# Fitting a nanobody to an ArsR family regulator

How can a binder cover greasy side chains without stranding the charges beside them? This site on an ArsR family transcriptional regulator from Clostridium perfringens mixes both, and charged groups that lose their water generally need new partners. Every structure and binding outcome described here is a computational prediction, not a measurement.

Target sequence: MPKVICCESKDNILEIAIKDKYLSLKSLGLLFKLVNNENSITNRRKLKLETLDGDTSLASAFKELQKLGYLKVERNVIEQKGKIESFYKLGIFEI

Starting nanobody: EVQLVESGGGLVQPGGSLRLSCAASGYTDSIRKTGWYRQAPGKGREFVAAILSTGYTLYADSVKGRFTISRDNSKNTVYLQMNSLRAEDTAVYYCAALVVGGGITEYWGQGTQVTVSS

The predicted pose of the binder on its target:
Amino acid sequence: MPKVICCESKDNILEIAIKDKYLSLKSLGLLFKLVNNENSITNRRKLKLETLDGDTSLASAFKELQKLGYLKVERNVIEQKGKIESFYKLGIFEI
Amino acid sequence: EVQLVESGGGLVQPGGSLRLSCAASGYTDSIRKTGWYRQAPGKGREFVAAILSTGYTLYADSVKGRFTISRDNSKNTVYLQMNSLRAEDTAVYYCAALVVGGGITEYWGQGTQVTVSS
């Protein structure tokens, strides 16, 4: 699972999202967990321990957050290693 | 189904202003986002500005401070006020709406030409 980075203040993201009637309750719940996750790395195993949602439900919520502009995947080349690293950026993005 | 009609394009001198309109009809209650995109000859379509149903606005860096997006819900119309126009703003401007209901669908208008020429 990619590293999670907040690109907006936590309060601003949640304030906008709570008013967004097109965001499902499960996706809002996932967004809340991601925004308040103080760890810089989030993985599937850790998320499953914090919810009863299964893999399909979590995947659906991630997809919804991406499509609605709350989550963006960025791929960076690590110059010194020649590797590609992915990040989940949280914010309010154009998609 | 949503239909989008752009208007307000035209020829303007550098430094001038135009206001584009995007009138929406059909099932407009499901529009989550309305945005403006532009395409210059020989280039890809690029994002300009968007307004979410929440009222939150987004702008491309190239237009920040010059363009303002707004919405009149009583008329189901989104406006793009374009000030301090430059030659590089010359493009066909497209309105697009993101509709959420049973799925996520994009609807596009036919475009309106904006030409900035000295």

Numbering is sequential along each chain and follows no antibody scheme. All substitutions lie in the binder's loops, CDR1 to CDR3, and each design is compared with its parent sequence, the best so far.

## Threonine 54 to valine, glycine 101 to leucine

The starting nanobody has no reliable pose, so its contacts are unknown. What happens when Thr54 in CDR2 becomes valine and Gly101 in CDR3 becomes leucine?

Predicted binding is improved, and both substitutions are carried forward. Val54 rests against the target's Ile16, Lys19 and Asp20, while Leu101 finds no lasting partner. Trading a hydroxyl for a methyl plausibly suits isoleucine and the hydrocarbon stem of lysine, but neither substitution can be credited alone.

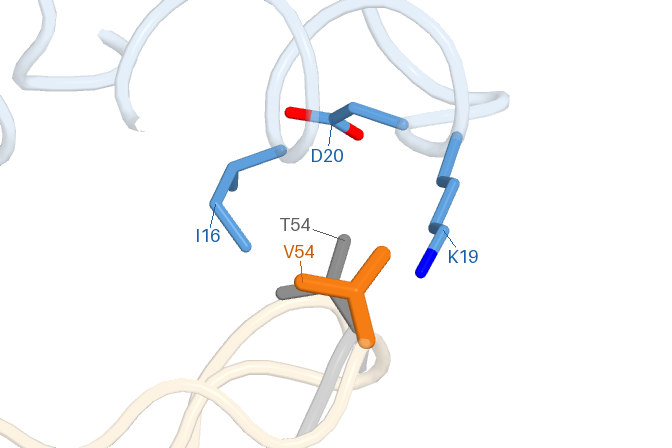
Threonine 54 to valine, with the old side chain gray, the new one orange, and target Ile16, Lys19 and Asp20 blue. Dashes in these pictures mark polar contacts in a single prediction; the discussion ignores those that don't recur across predictions.

## Glutamate 106 to threonine

Glu106 in CDR3 has no consistent contact with the target. Does replacing it with neutral threonine matter?

Predicted binding is essentially unchanged, and the parent sequence stays. Thr106 also lacks a regular partner, so charge here probably matters little in this pose.

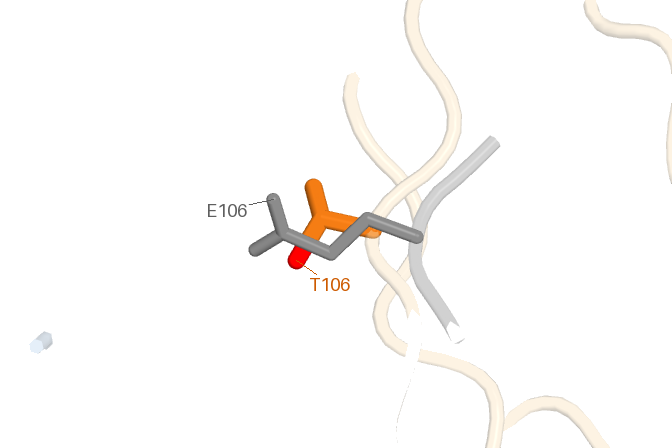
Glutamate 106 to threonine, with no target residue near enough to draw.

## Serine 30 to glycine, leucine 58 to alanine

Ser30 in CDR1 grazes the target's Tyr22, and Leu58 in CDR2 lies against its Ile92 and Glu94. What follows from trimming them to glycine and alanine?

The design ranks far lower and cannot be placed reliably. Alanine may leave a packing gap and glycine may loosen its loop, though their effects cannot be separated.

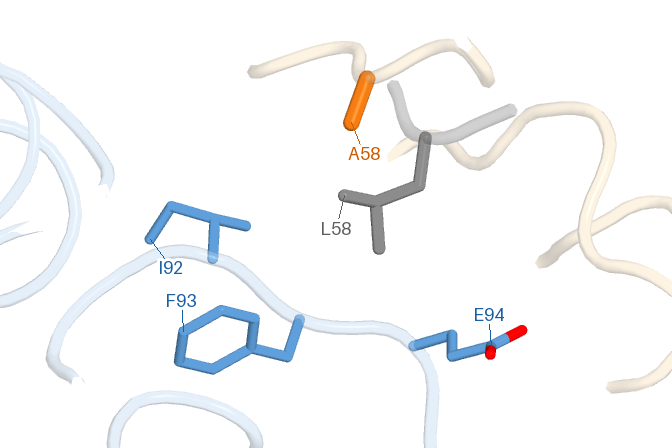
Leucine 58 to alanine, beside target Ile92, Phe93 and Glu94.

## Tyrosine 56 to arginine, valine 100 to methionine

Tyr56 in CDR2 covers the target's Ile16 and Ile92, while Val100 in CDR3 meets its Tyr22. How do arginine and methionine fare in their places?

Together they bring a large predicted loss, leaving no dependable pose. A charge facing the isoleucines is a plausible cost, although the longer methionine may contribute.

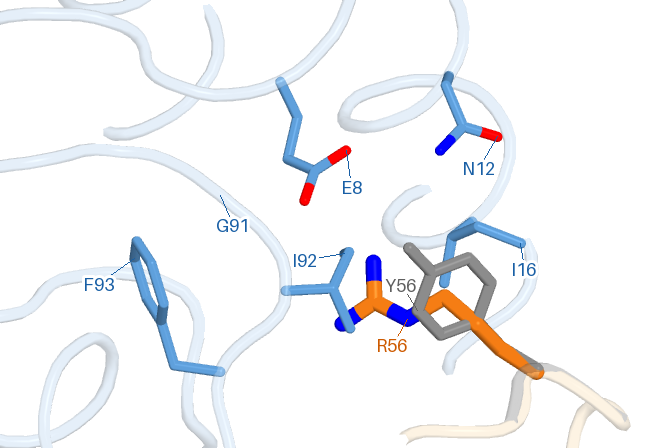
Tyrosine 56 to arginine, laid onto the parent's pose near target Asn12, Ile16 and Ile92.

## Valine 100 to alanine

Suppose only Val100 changes, becoming alanine opposite the target's Tyr22. What is the effect?

The substitution is predicted to be harmful. Ala100 still meets that ring, but its lone methyl probably buries less surface than branched valine does.

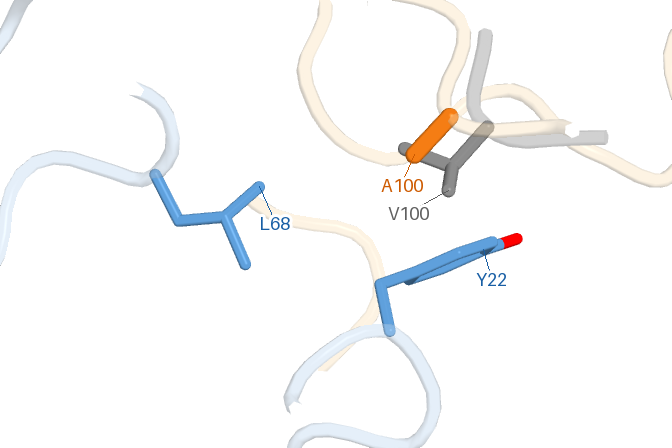
Valine 100 to alanine, with target Tyr22 and Leu68.

## Leucine 52 to valine

Leu52 in CDR2 only brushes the target's Ile92. How does valine, one carbon smaller, compare?

Predicted binding is sharply reduced, and the pose becomes uncertain. So light a contact does not explain this. Valine branches closer to the backbone, which might alter the loop's shape.

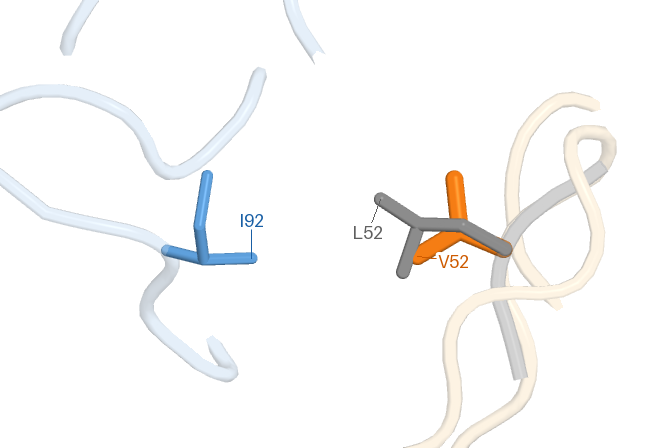
Leucine 52 to valine, next to target Ile92.

## Isoleucine 31 to aspartate

Ile31 in CDR1 makes glancing contact with the target's Tyr22. What does aspartate do here?

It is predicted to destabilize the complex, and no clear pose emerges. The faint original contact says little about why, though isoleucine's shape may help organize CDR1.

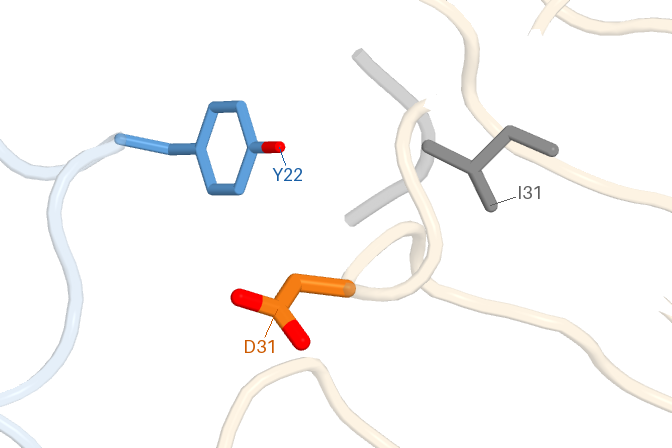
Isoleucine 31 to aspartate, laid onto the parent's pose beside target Tyr22.

## Isoleucine 31 to threonine, leucine 52 to arginine

Ile31 and Leu52 lightly touch the target's Tyr22 and Ile92, respectively. What if they become polar threonine and charged arginine?

The predicted loss is large, with no trustworthy placement. Both positions also fare poorly when changed alone, which suggests that their original hydrophobic shapes matter, but the cost cannot be divided between them.

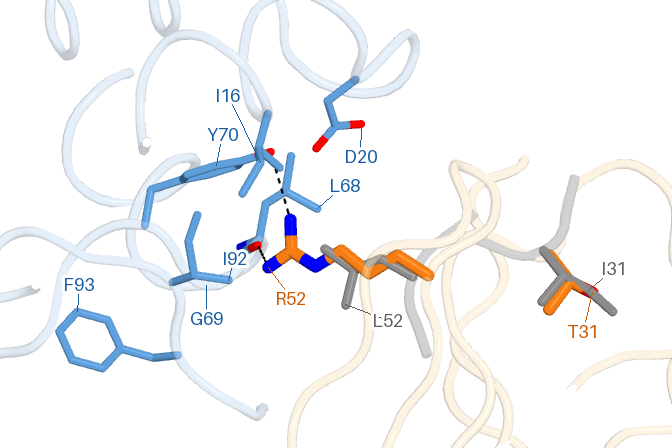
Leucine 52 to arginine and isoleucine 31 to threonine, with target residues including Asp20, Tyr70 and Ile92.

## Tyrosine 56 to phenylalanine, leucine 98 to isoleucine

Tyr56 sits on the target's Ile16 and Ile92, and Leu98 in CDR3 skims its Leu68. How do their close relatives, phenylalanine and isoleucine, perform?

This design ranks lower, and its pose is unresolved. Phenylalanine keeps the ring, so the missing hydroxyl or the shifted branch at binder position 98 may be responsible.

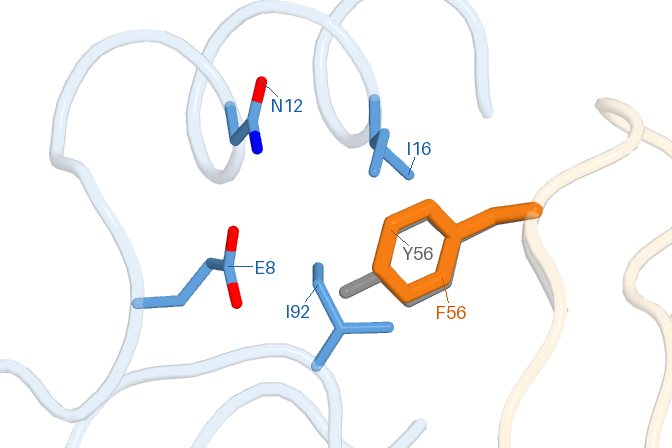
Tyrosine 56 to phenylalanine, among target Glu8, Asn12, Ile16 and Ile92.

## Isoleucine 31 to leucine, serine 53 to threonine

Ile31 and CDR2's Ser53 each just reach the target's Tyr22. What comes of substituting leucine and threonine?

Predicted binding is reduced, without a reliable pose. Leucine preserves greasiness, so its different branching or threonine's extra methyl may disturb the loops. The contacts do not settle it.

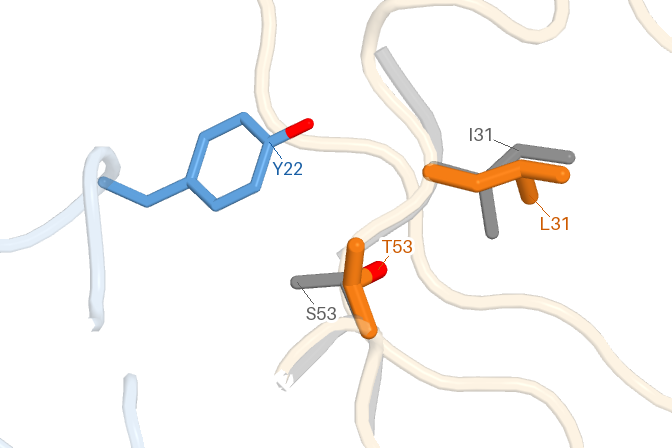
Isoleucine 31 to leucine and serine 53 to threonine, with target Tyr22.

## Arginine 32 to tryptophan

Arg32 in CDR1 forms a salt bridge with the target's Asp20, presses against its Tyr22 and Leu68, and hydrogen-bonds to its Tyr70 and the Leu68 backbone. How does tryptophan compare?

Tryptophan is predicted to be harmful, and the binder's placement becomes doubtful. The bulky, rigid indole probably cannot satisfy the polar groups that arginine reaches.

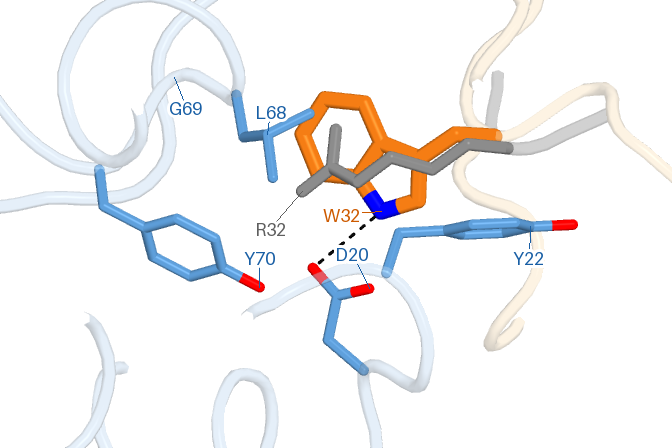
Arginine 32 to tryptophan, facing target Asp20, Tyr22, Leu68 and Tyr70.

## Lysine 33 to asparagine, leucine 58 to tryptophan

Lys33 in CDR1 grazes the target's Glu94 and Ile95, while Leu58 leans on its Ile92 and Glu94. What results from a shorter asparagine and a larger tryptophan?

The pair is predicted to destabilize the complex, and no convincing pose remains. Tryptophan may fit poorly where leucine sits, or losing lysine's charge may matter near the target's acidic end.

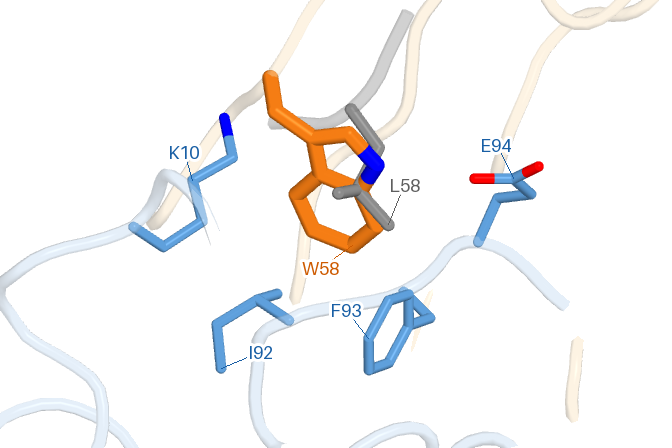
Leucine 58 to tryptophan, near target Lys10, Ile92, Phe93 and Glu94.

## Arginine 32 to phenylalanine, tyrosine 56 to tryptophan

Arg32 pairs with the target's Asp20, and Tyr56 covers its Ile16 and Ile92. What happens with phenylalanine and tryptophan, respectively?

The result is a predicted loss. Phe32 contacts the target's Asp20, Tyr22 and Leu68 without arginine's polar bonds, and Trp56 keeps the isoleucines while reaching the target's Asn12. Binder Lys33 gains hydrogen bonds to the target backbone at Leu68 and Phe93 and settles against Ile95. Leaving the aspartate against a nonpolar ring may outweigh these additions, though tryptophan could share the blame.

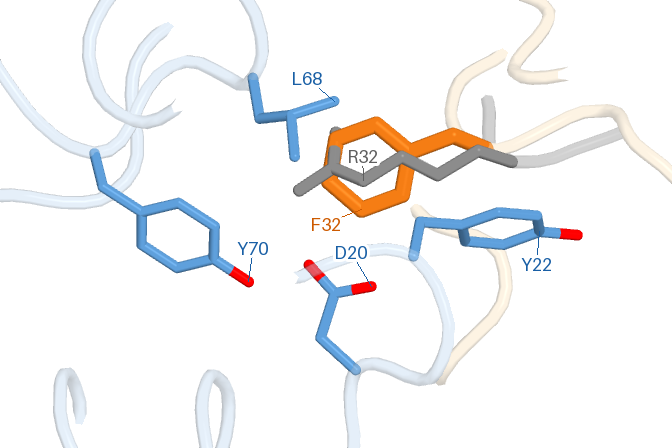
Arginine 32 to phenylalanine, facing target Asp20, Tyr22, Leu68 and Tyr70.

## Isoleucine 31 to asparagine, leucine 58 to valine

Ile31 brushes the target's Tyr22, and Leu58 rests on its Ile92 and Glu94. Where does a design with asparagine and valine rank?

It ranks far lower, with no credible pose. Valine may miss the surface that leucine fits, while asparagine may unsettle CDR1.

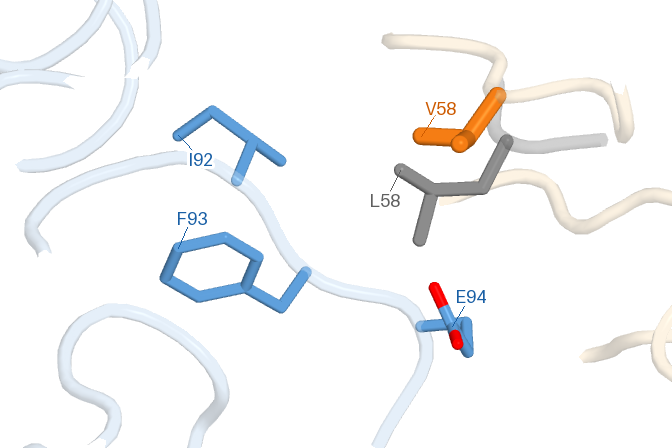
Leucine 58 to valine, beside target Ile92, Phe93 and Glu94.

## Tyrosine 56 to methionine

Tyr56 presents a flat ring to the target's Ile16 and Ile92. What does flexible methionine offer instead?

Predicted binding is reduced, and the pose is uncertain. Because this substitution stands alone, it suggests that hydrophobicity is insufficient and that tyrosine's ring, hydroxyl or both matter.

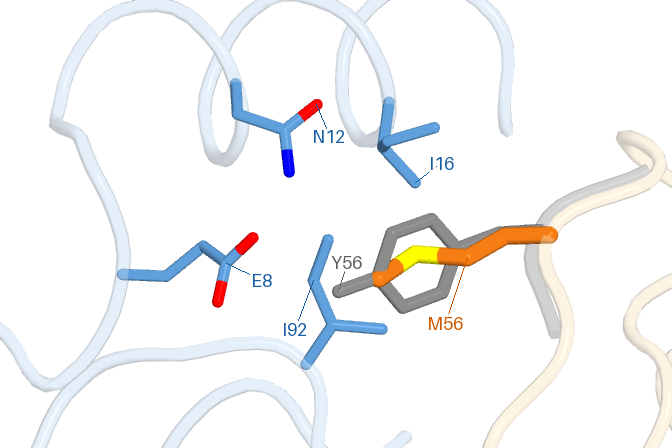
Tyrosine 56 to methionine, among target Glu8, Asn12, Ile16 and Ile92.

## Arginine 32 to histidine

Arg32 engages the target's Asp20, Tyr22, Leu68 and Tyr70 through charge, packing and hydrogen bonds. What happens when histidine takes its place?

The design ranks far higher, and the substitution is kept. His32 hydrogen-bonds to the target's Asp20 and lies against its Tyr22 and Leu68, giving up the salt bridge and arginine's other hydrogen bonds. Binder Lys33 again bonds to the target backbone at Leu68 and Phe93 and contacts Ile95. Those additions also accompany the lower-ranking phenylalanine design, so they do not guarantee a gain. Histidine's likely advantage is a compact ring that also gives the aspartate a polar partner.

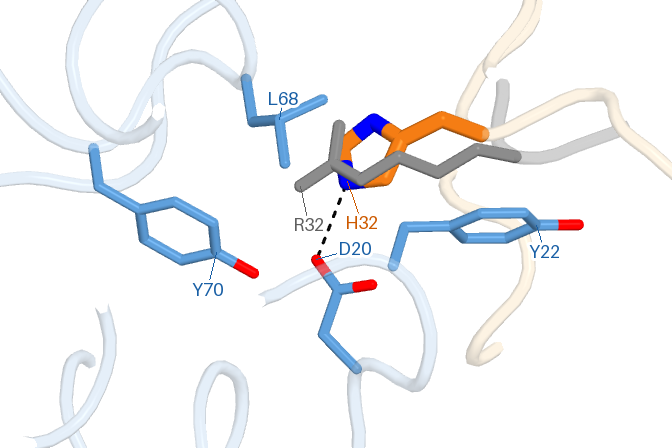
Arginine 32 to histidine, facing target Asp20, Tyr22, Leu68 and Tyr70.

## What this target wants from a binder

The best design combines threonine 54 to valine, glycine 101 to leucine and arginine 32 to histidine. It ranks far higher than the start, and its interface is predicted with moderate confidence.

Final sequence: EVQLVESGGGLVQPGGSLRLSCAASGYTDSIHKTGWYRQAPGKGREFVAAILSVGYTLYADSVKGRFTISRDNSKNTVYLQMNSLRAEDTAVYYCAALVVLGGITEYWGQGTQVTVSS

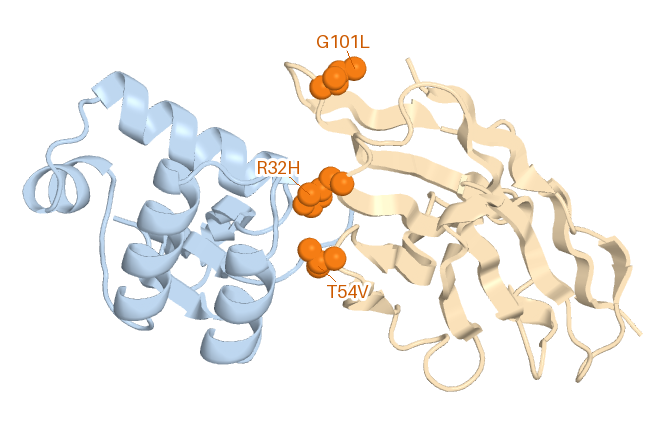
The final complex, with the target pale blue, the binder pale orange and side chains that differ from the start as orange spheres.

In CDR1, the predictions favor a small polar ring, His32, against the target's Asp20, Tyr22 and Leu68, with Lys33 reaching the target backbone. In CDR2, they favor leucines at 52 and 58 against the target's Ile92, and Tyr56, which covers its Ile16 and Ile92 and, in the final model, hydrogen-bonds to its Asn12. Val54 meets the target's Lys19, although its benefit is not separated from that of Leu101.

CDR3 supplies branched hydrophobic side chains, with Val100 on the target's Tyr22 and Leu98 and Ile104 around its Leu68. Framework Tyr37 and Phe47 meet the target's Glu94, but like Ile104 they are untested.

The predictions disfavor large hydrophobic rings at binder position 32, methionine at 56 and shorter side chains at 52 or 100. Every design that replaces Ile31 or Leu58 also ranks lower, though mostly with a second substitution present. Overall, they favor closely fitted hydrophobic shapes, even where contact is light, and a hydrogen-bonding partner for the target's Asp20.